The surface of LptE considered here is a stretch of β-strand, the loop that leads from it into the next strand, and the edges of a nearby loop and helix. The target is the LPS-assembly lipoprotein LptE from Comamonadaceae, possibly a single domain of it, and the binder is a 117-residue nanobody. All structures are computer models, and every binding outcome is a prediction drawn from them rather than a measurement.

Target sequence: MTRRRLLRAAAATLAAPLLAACGFQLRQAPQFAFKTIVLAMPATALAVELRRQLEGAERVRVLLPGAAGADQADVILESPGEQRERTVVSVTATGEVREFQLRIRLRFRLRTPEGRELLPMSEIQRQIDQSYSESAALSKEQEALMLYQNMQSDVVQQLMRRLATIKI

Starting nanobody: QVQLQESGGGLVQAGGSLRLSCAASGSTISNYVVGWYRQAPGKQRELVAVIGGSGRNYADSVKGRFTISRDNAKNTVYLQMDSLRPEDTAVYYCNARDYRSSGESYWGQGTQVTVSS

Here is the predicted structure of the unmutated complex.
């Protein structure tokens, strides 16, 4: 049985370099032309996530309107907050809901404190169709919460990318 | 919570048209899945057309002849019935079902449609 012991030892040796190769891509932090940003928007779940992502970027301070130094911030992000929509898109011949479309929309603009427009009023939205069954309503409502959370994170990531393109 | 009032029924010759209205009060009709049902004498009540959000569905017997629609500004659902046949004769009922909650539903009182040959 010496040949099978050698094959098992060789397989273990070959696996180790593959694990090392998969693990070491460094994620680059977002870089912004601004150091201070005012979030002029409601304190929604999306706003909380956005603040956390911005504060995770080195050298960025997030301020609220009216905080000390807010009138001297580099940029001001204005938004009425995200809107979440749930729309029936399919019904059965017996009148039961078969499918919803779930959507998040975020309207926003970016300006300097002096009023110079950096980004015009813009919109980021995400949508996904959710199959629905009234007999599984509880689990489908929990699924919808997870789908909204995933779409919210995607909206925040896209907004971060838009903000990273800004030049002061 | 929603109250429904049907109107637009009547007597019509075969091949003719009628438009039924289901006017809602007490709540916003776009929050409901709204169906038109009909019941002919001696028959079971059947769903004819249904609208919910942008989704629509029809019974096979009325496809291509009937159109369901909603006017949110008037808080009203319509059933346009074209190419009417004597077998379309029935009492037509509007039903609204709240798809955001426990599926509670509300009925109108019905409107008679009679198609003469």
């Amino acid at each position: 049985m010496t040949r099978r012991r050698l094959l098992r030892a060789a397989a273990a040796t070959l696996a180790a370099p593959l694990l090392a190769a998969c693990g070491f891509q460094l994620r680059q932090a977002p870089q912004f032309a601004f150091k201070t940003i005012v979030l002029a928007m409601p304190a929604t779940a999306l706003a909380v996530e956005l603040r956390r992502q911005l504060e995770g970027a080195e050298r960025v301070r997030v301020l609220l309107p009216g905080a000390a130094g807010a009138d001297q911030a580099d940029v001001i992000l204005e938004s009425p907050g995200e809107q979440r929509e749930r729309t029936v898109v399919s019904v059965t011949a017996t009148g039961e809901v078969r499918e919803f479309q779930l959507r998040i929309r975020l309207r926003f603009r970016l300006r300097t404190p002096e009023g110079r427009e950096l980004l015009p009023m813009s919109e980021i939205q995400r949508q996904i169709d959710q199959s629905y069954s009234e007999s599984a309503a509880l689990s489908k409502e929990q699924e919808a919460l997870m789908l909204y959370q995933n779409m919210q994170s995607d909206v925040v990531q896209q907004l971060m990318r838009r903000l990273a393109t800004i030049k002061i | 919570q929603v109250q429904l009032q049907e109107s637009g029924g009547g007597l019509v010759q075969a091949g003719g048209s009628l438009r039924l209205s289901c006017a809602a009060s007490g709540s916003t009709i776009s929050n409901y899945v709204v169906g038109w049902y009909r019941q002919a004498p001696g028959k079971q009540r059947e769903l004819v057309a249904v609208i919910g959000g942008s989704g629509r569905n029809y019974a096979d017997s009325v496809k291509g002849r009937f159109t369901i629609s909603r006017d949110n500004a008037k808080n009203t659902v319509y059933l346009q019935m074209d190419s009417l046949r004597p077998e379309d004769t029935a009492v037509y009922y509007c039903n609204a079902r709240d798809y955001r909650s426990s599926g509670e539903s509300y009925w109108g009182q019905g409107t008679q449609v009679t198609v003469s040959s």

Residues are numbered sequentially along each chain, not by an antibody scheme. Edits are always to the binder. Each variant is made from, and compared with, the best design so far, called the parent. The first parent is the starting nanobody, which has no reliably modelled position on the target.

Gly55→Arg puts a long, positively charged side chain into CDR2, where the glycine has no contacts that can be assigned. The predicted effect on affinity is detrimental, and the parent stays. The variant cannot be placed reliably either, so contacts offer no explanation.

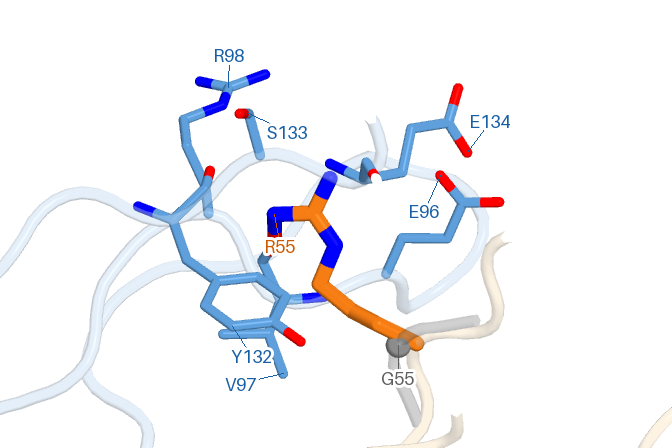
Gly55→Arg with the parent laid onto the variant's pose, near target Glu96, Val97, Arg98, Tyr132 and Glu134; in close-ups the old side chain is gray, the new one orange and target residues blue. The close-ups each come from a single predicted structure, whose polar contacts are dashed; the discussion ignores those that don't recur across predictions.

Gly55→Ala adds only a methyl group to the same glycine. The result is predicted to be a tighter binder, and it becomes the parent. The complex now has a defined pose, with Ala55 resting against target Val89 and Ser90. The methyl probably supplies a small, close fit against the strand, and alanine may also steady CDR2 by restricting its backbone.

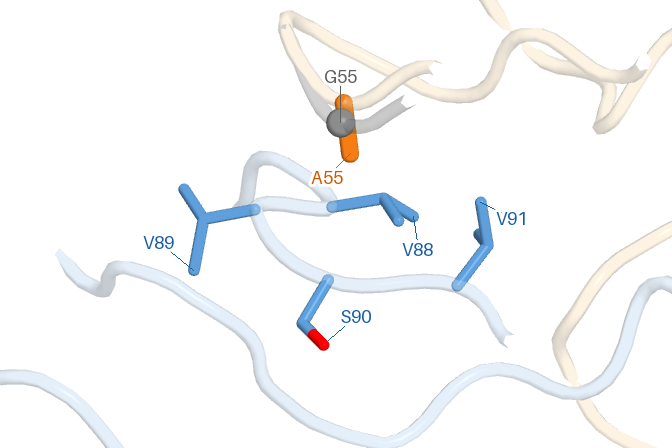
Gly55→Ala beside target Val88, Val89, Ser90 and Val91.

Gly52→Asn/Arg100→Gly/Ser101→Val changes a CDR2 glycine that grazes target Val88 and two CDR3 residues with no lasting target contact. Judged against the parent, the variant's predicted hold on the target is far looser. It loses the defined pose and is set aside. Asparagine may be too large for the space beside the strand, or the new glycine may loosen CDR3, but the three edits cannot be separated.

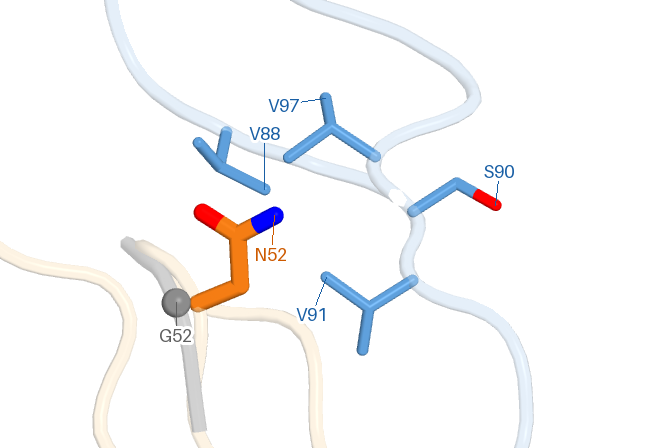
Gly52→Asn with the variant laid onto the parent's pose, near target Val88, Ser90, Val91 and Val97.

Ala55→Phe/Arg100→Val/Ser101→Gln replaces the methyl lying on target Val89 and Ser90 with a ring, and alters the same two CDR3 residues. This variant is predicted to bind much worse. No dependable pose remains, and the parent is kept. A phenyl ring could well crowd a spot that suits alanine, although the CDR3 edits may share the blame.

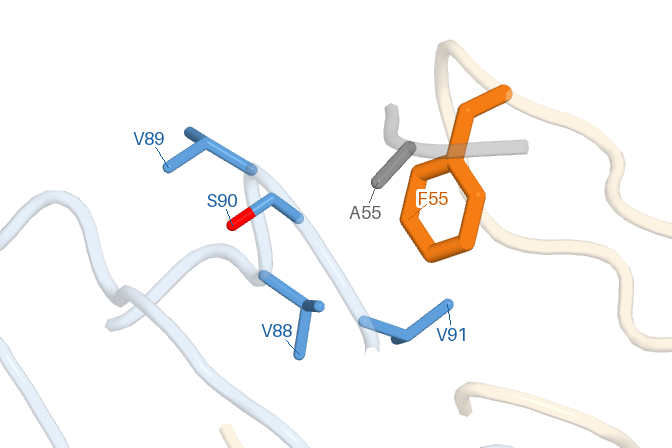
Ala55→Phe near target Val88, Val89, Ser90 and Val91.

In Ser54→Lys/Tyr99→Val/Arg100→Trp, the outgoing Ser54 shares a backbone hydrogen bond with target Val88, Tyr99 lies against target Val88 and Phe100, and Arg100 has no regular partner. The models rate this binder as likely tighter than the parent, and all three edits are carried forward. Lys54 keeps the backbone bond, leans on target Val89 and hydrogen-bonds to target Gln101, though it sits near the like charge of target Arg103. Val99 meets target Val97 and Phe100, while Trp100 lies against target Arg86 and Phe100. An indole offers a broad face to both arginine and aromatic side chains, so it plausibly helps, but no edit can be credited alone.

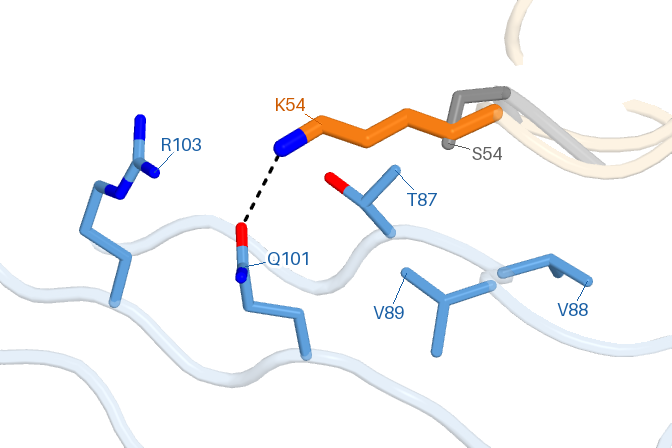
Ser54→Lys among target Thr87, Val88, Val89, Gln101 and Arg103.

Gly53→Gln/Asn57→Gly/Arg97→Leu alters a glycine that skims target Thr87 and Val88, along with two polar residues. Binder Asn57 hydrogen-bonds to the backbone of target Val91 and rests on Thr92 and Ala93. Binder Arg97 bonds to the backbone of target Gly95 and forms a salt bridge with Glu134. Predicted affinity worsens sharply, and the parent stands. The variant has no settled pose. Neither glycine nor leucine can replace those side-chain bonds, and glutamine may crowd the strand, so there are several possible causes.

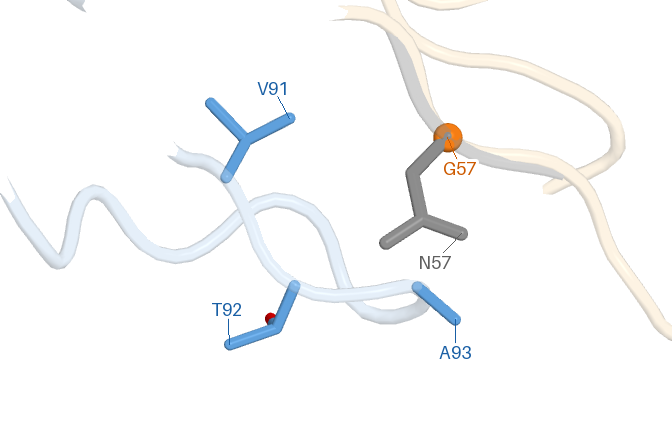
Asn57→Gly with the variant laid onto the parent's pose, beside target Val91, Thr92 and Ala93.

Asn57→Asp keeps the shape of the residue that bonds to the backbone of target Val91, but trades its amide for a carboxylate. The expected effect on affinity is strongly detrimental, and the edit is dropped. This single change is enough to leave the complex without a trustworthy pose. Aspartate cannot donate a side-chain hydrogen bond as asparagine does, and its charge is costly to bury. The likely lesson is that this part of the target loop needs a neutral hydrogen-bonding partner.

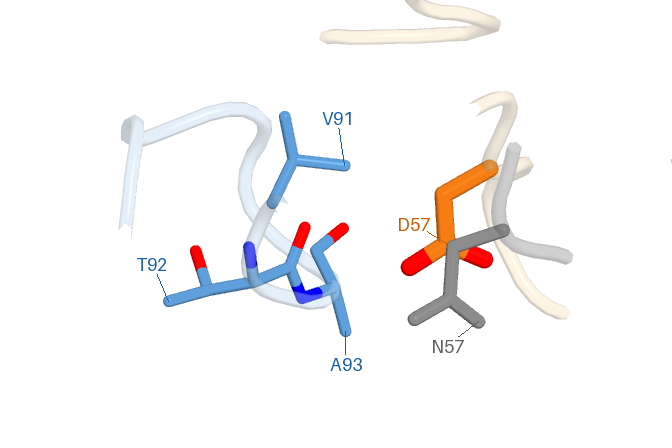
Asn57→Asp beside target Val91, Thr92 and Ala93.

Asn57→Val/Arg97→Ser/Val99→Ala changes the binder residues bonded to target Val91, Gly95 and Glu134, and trims the valine touching target Val97 and Phe100. The resulting binder is predicted to be far looser than the parent, which is retained. The models cannot place it with confidence. Valine has no polar side-chain group, serine is short and uncharged, and alanine covers less nonpolar surface, so each could contribute.

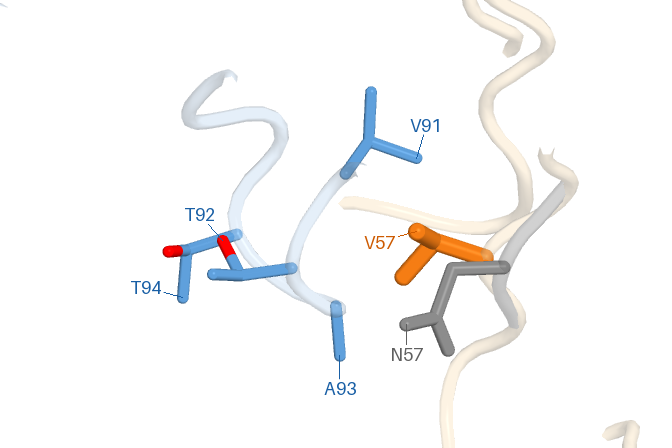
Asn57→Val with the variant laid onto the parent's pose, near target Val91, Thr92, Ala93 and Thr94.

Ala55→Val/Tyr58→Ser/Arg97→Lys changes the alanine on target Val89 and Ser90, a tyrosine that brushes target Ala93, and the arginine linking target Gly95 and Glu134. The modelled hold on the target is looser, so the parent is unchanged. Val55 spreads across target Val88 to Val91, Ser58 makes no sustained contact, and Lys97 only just reaches target Gly95 and Glu134. Elsewhere, binder Val33 gains contact with target Val88, binder Tyr37 bonds to the backbone of target Thr94, and Trp100 reaches target Glu85. However, binder Val50 leaves target Val91 and Gly95, and Asn57 loses its hydrogen bond. The larger valine may shift the binder, and lysine may be a poor substitute for arginine's forked head. The added contacts apparently do not repay the lost ones.

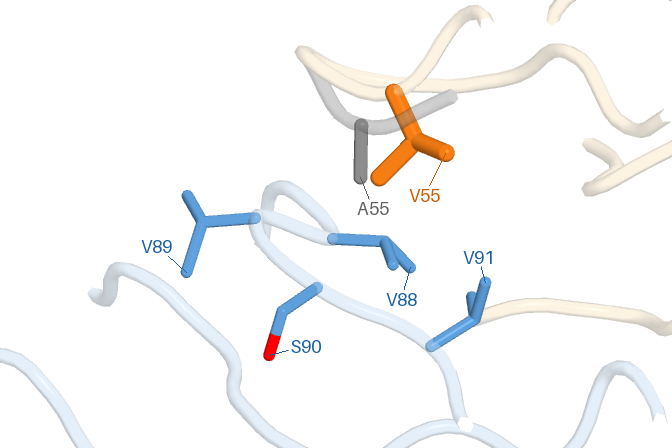
Ala55→Val beside target Val88, Val89, Ser90 and Val91.

Val50→Ser puts a small polar side chain where CDR2 presses against target Val91 and Gly95. The variant is expected to bind the target much worse and is not kept. Its position on the target becomes uncertain. As the only edit, it shows that the position matters, probably because valine provides a nonpolar seat for the target loop that serine cannot fill.

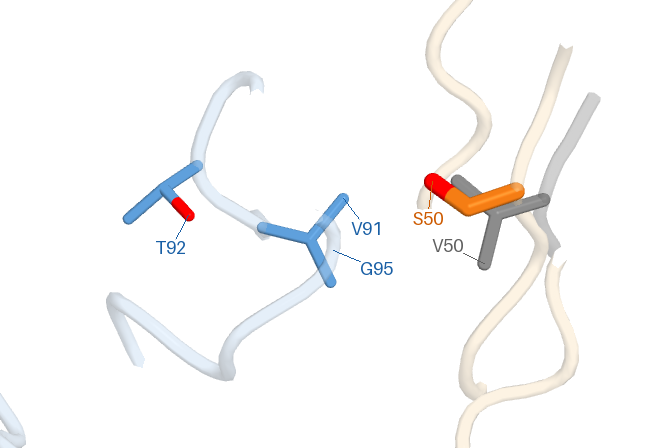
Val50→Ser near target Val91, Thr92 and Gly95.

Ala55→Gly/Val99→Tyr/Trp100→Arg restores three starting residues. It removes the alanine on target Val89 and Ser90, the valine on target Val97 and Phe100, and the tryptophan on target Arg86 and Phe100. This binder is likely far looser than the parent, according to the models, and the parent remains. Like the starting nanobody, it has no well-defined pose. Lys54 is its only difference from the start, so that lysine seems insufficient to anchor the complex alone.

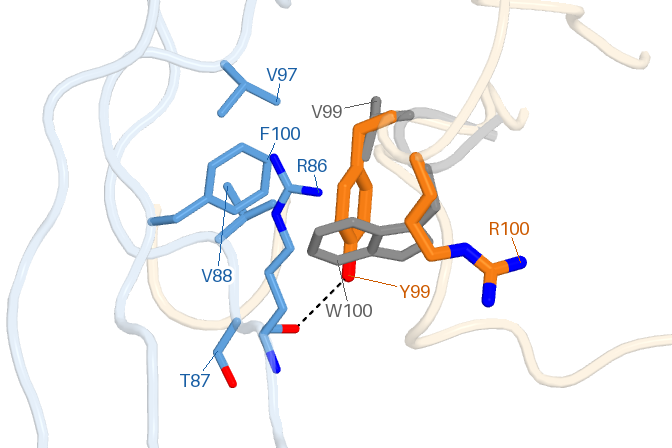
Val99→Tyr/Trp100→Arg near target Arg86, Thr87, Val88, Val97 and Phe100.

Lys54→Arg/Ser102→Leu changes the lysine that contacts target Val88, Val89 and Gln101 close to Arg103, together with a CDR3 serine that has no consistent contact. Predicted affinity improves greatly, and the variant becomes the parent. Leu102 nestles among target Val97, Phe100, Tyr132 and Glu134, while Arg54 merely grazes target Val88. Binder Val99 gains a backbone hydrogen bond and packing with target Arg86. Trp100 leaves target Phe100 and now lies along Arg84, Glu85, Arg86 and Tyr148. Leucine covering a largely nonpolar patch is the most plausible cause, although it is not tested apart from the arginine, which no longer shows the lysine's close approach to a like charge.

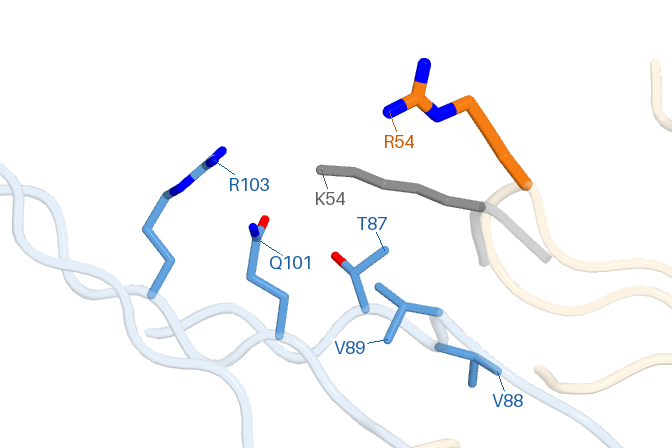
Lys54→Arg among target Thr87, Val88, Val89, Gln101 and Arg103.

Gly52→Ala/Val99→Tyr/Trp100→Arg alters the glycine just touching target Val88, the valine on target Arg86 and Phe100, and the tryptophan spanning target Arg84 to Arg86 and Tyr148. The computed effect on affinity is heavily detrimental, and the parent is kept. Ala52 rests on target Val88, and Tyr99 on target Val88, Val97 and Phe100, but Arg100 finds no stable partner. Binder Arg54 gains contact with target Thr87 and hydrogen bonds to Val88 and Gln101. Meanwhile Leu102 loses target Val97 and Phe100, and Asn57 stops packing against target Val91. Tyrosine may displace the leucine, and arginine is probably unwelcome beside two target arginines. A cost from Ala52 cannot be excluded.

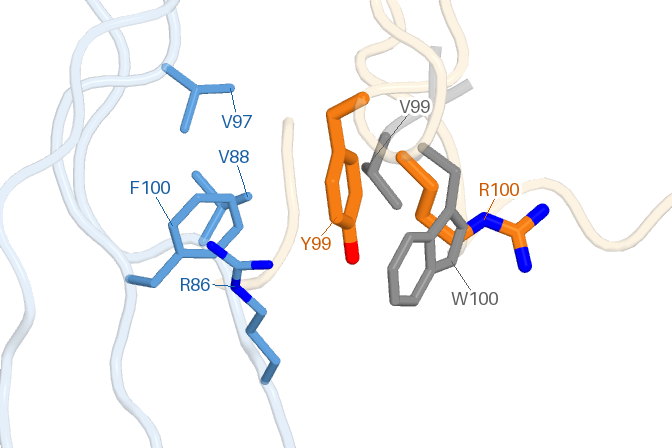
Val99→Tyr/Trp100→Arg with the parent laid onto the variant's pose, near target Arg86, Val88, Val97 and Phe100.

Arg54→Tyr places an aromatic ring where the arginine only lightly touches target Val88. The variant is predicted to be about as tight a binder as the parent, which stays. Tyr54 lies against target Thr87 and shares a backbone hydrogen bond with Val88, while binder Asn57 loses its packing with target Val91. These changes may offset each other, and the result suggests that position 54 does not need a positive charge.

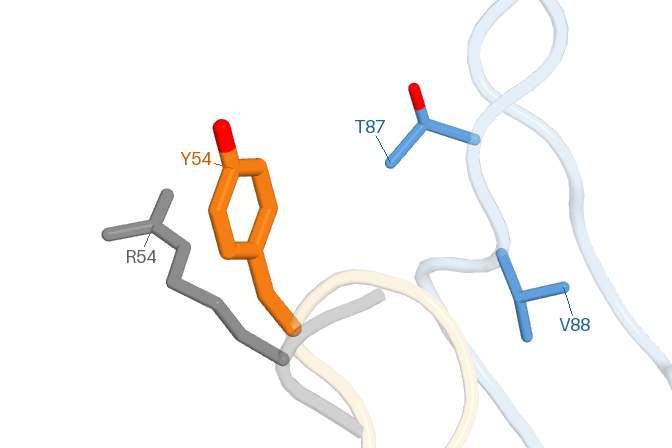
Arg54→Tyr beside target Thr87 and Val88.

Gly53→Lys/Arg54→Trp/Tyr58→Phe changes three CDR2 residues with only glancing contacts: Gly53 with target Thr87 and Val88, Arg54 with Val88, and Tyr58 with Ala93. The predicted hold on the target is far looser than the parent's, and the edits are discarded. No convincing pose is found. Since position 54 accepts tyrosine and the edit at 58 removes only a hydroxyl, the lost glycine is a reasonable suspect, though it is never changed alone.

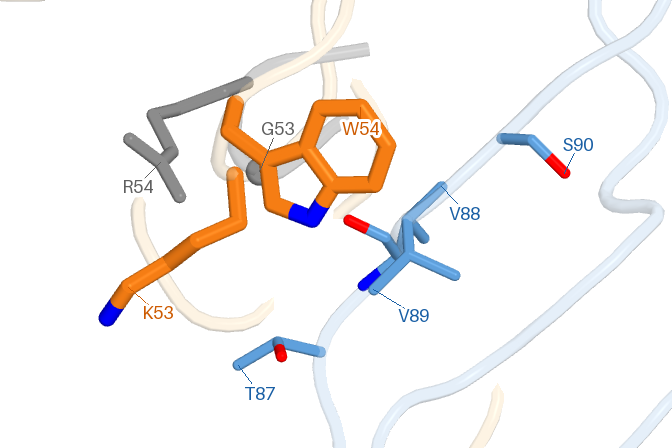
Gly53→Lys/Arg54→Trp near target Thr87, Val88, Val89 and Ser90.

The best design overall is the Lys54→Arg/Ser102→Leu variant, which differs from the start by Ser54→Arg/Gly55→Ala/Tyr99→Val/Arg100→Trp/Ser102→Leu. It has a confidently modelled interface and is predicted to bind far better than the starting nanobody.

Final nanobody: QVQLQESGGGLVQAGGSLRLSCAASGSTISNYVVGWYRQAPGKQRELVAVIGGRARNYADSVKGRFTISRDNAKNTVYLQMDSLRPEDTAVYYCNARDVWSLGESYWGQGTQVTVSS

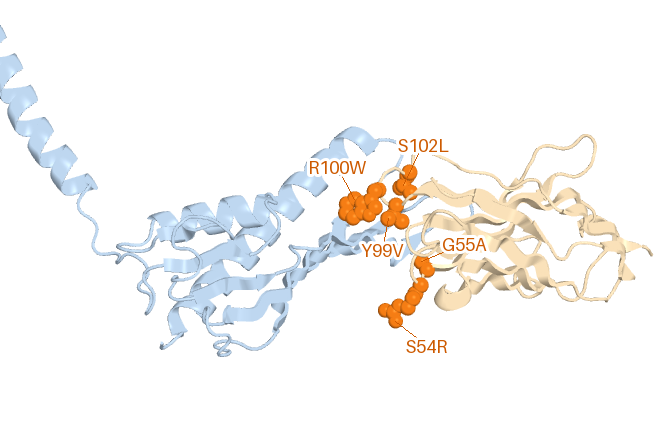
The whole final complex, with the target pale blue, the binder pale orange and side chains that differ from the start shown as orange spheres.

Along the target's strand and loop, the predictions favor compact side chains and well-matched hydrogen bonds. Binder position 50 wants a nonpolar residue such as valine against target Val91 and Gly95, position 55 an alanine against Val89 and Ser90, and position 57 an asparagine bonded to the Val91 backbone. Single edits support all three. Framework Leu47 adds a contact with target Thr94 but is untested.

In CDR3, where the evidence comes from combined edits, the predictions favor binder Arg97 bridging target Gly95 and Glu134, and a compact Val99 beside target Arg86 and Phe100. They also favor Trp100 across target Arg84 to Arg86 and Tyr148, and Leu102 on the patch around target Val97, Phe100 and Tyr132.

Binder position 54 takes arginine or tyrosine about equally well. The predictions argue against serine at 50, aspartate at 57 and arginine at 55. With less certainty, they also discourage other side chains larger than alanine at 55, replacing Gly52, Gly53 or Arg97, and returning to tyrosine and arginine at 99 and 100.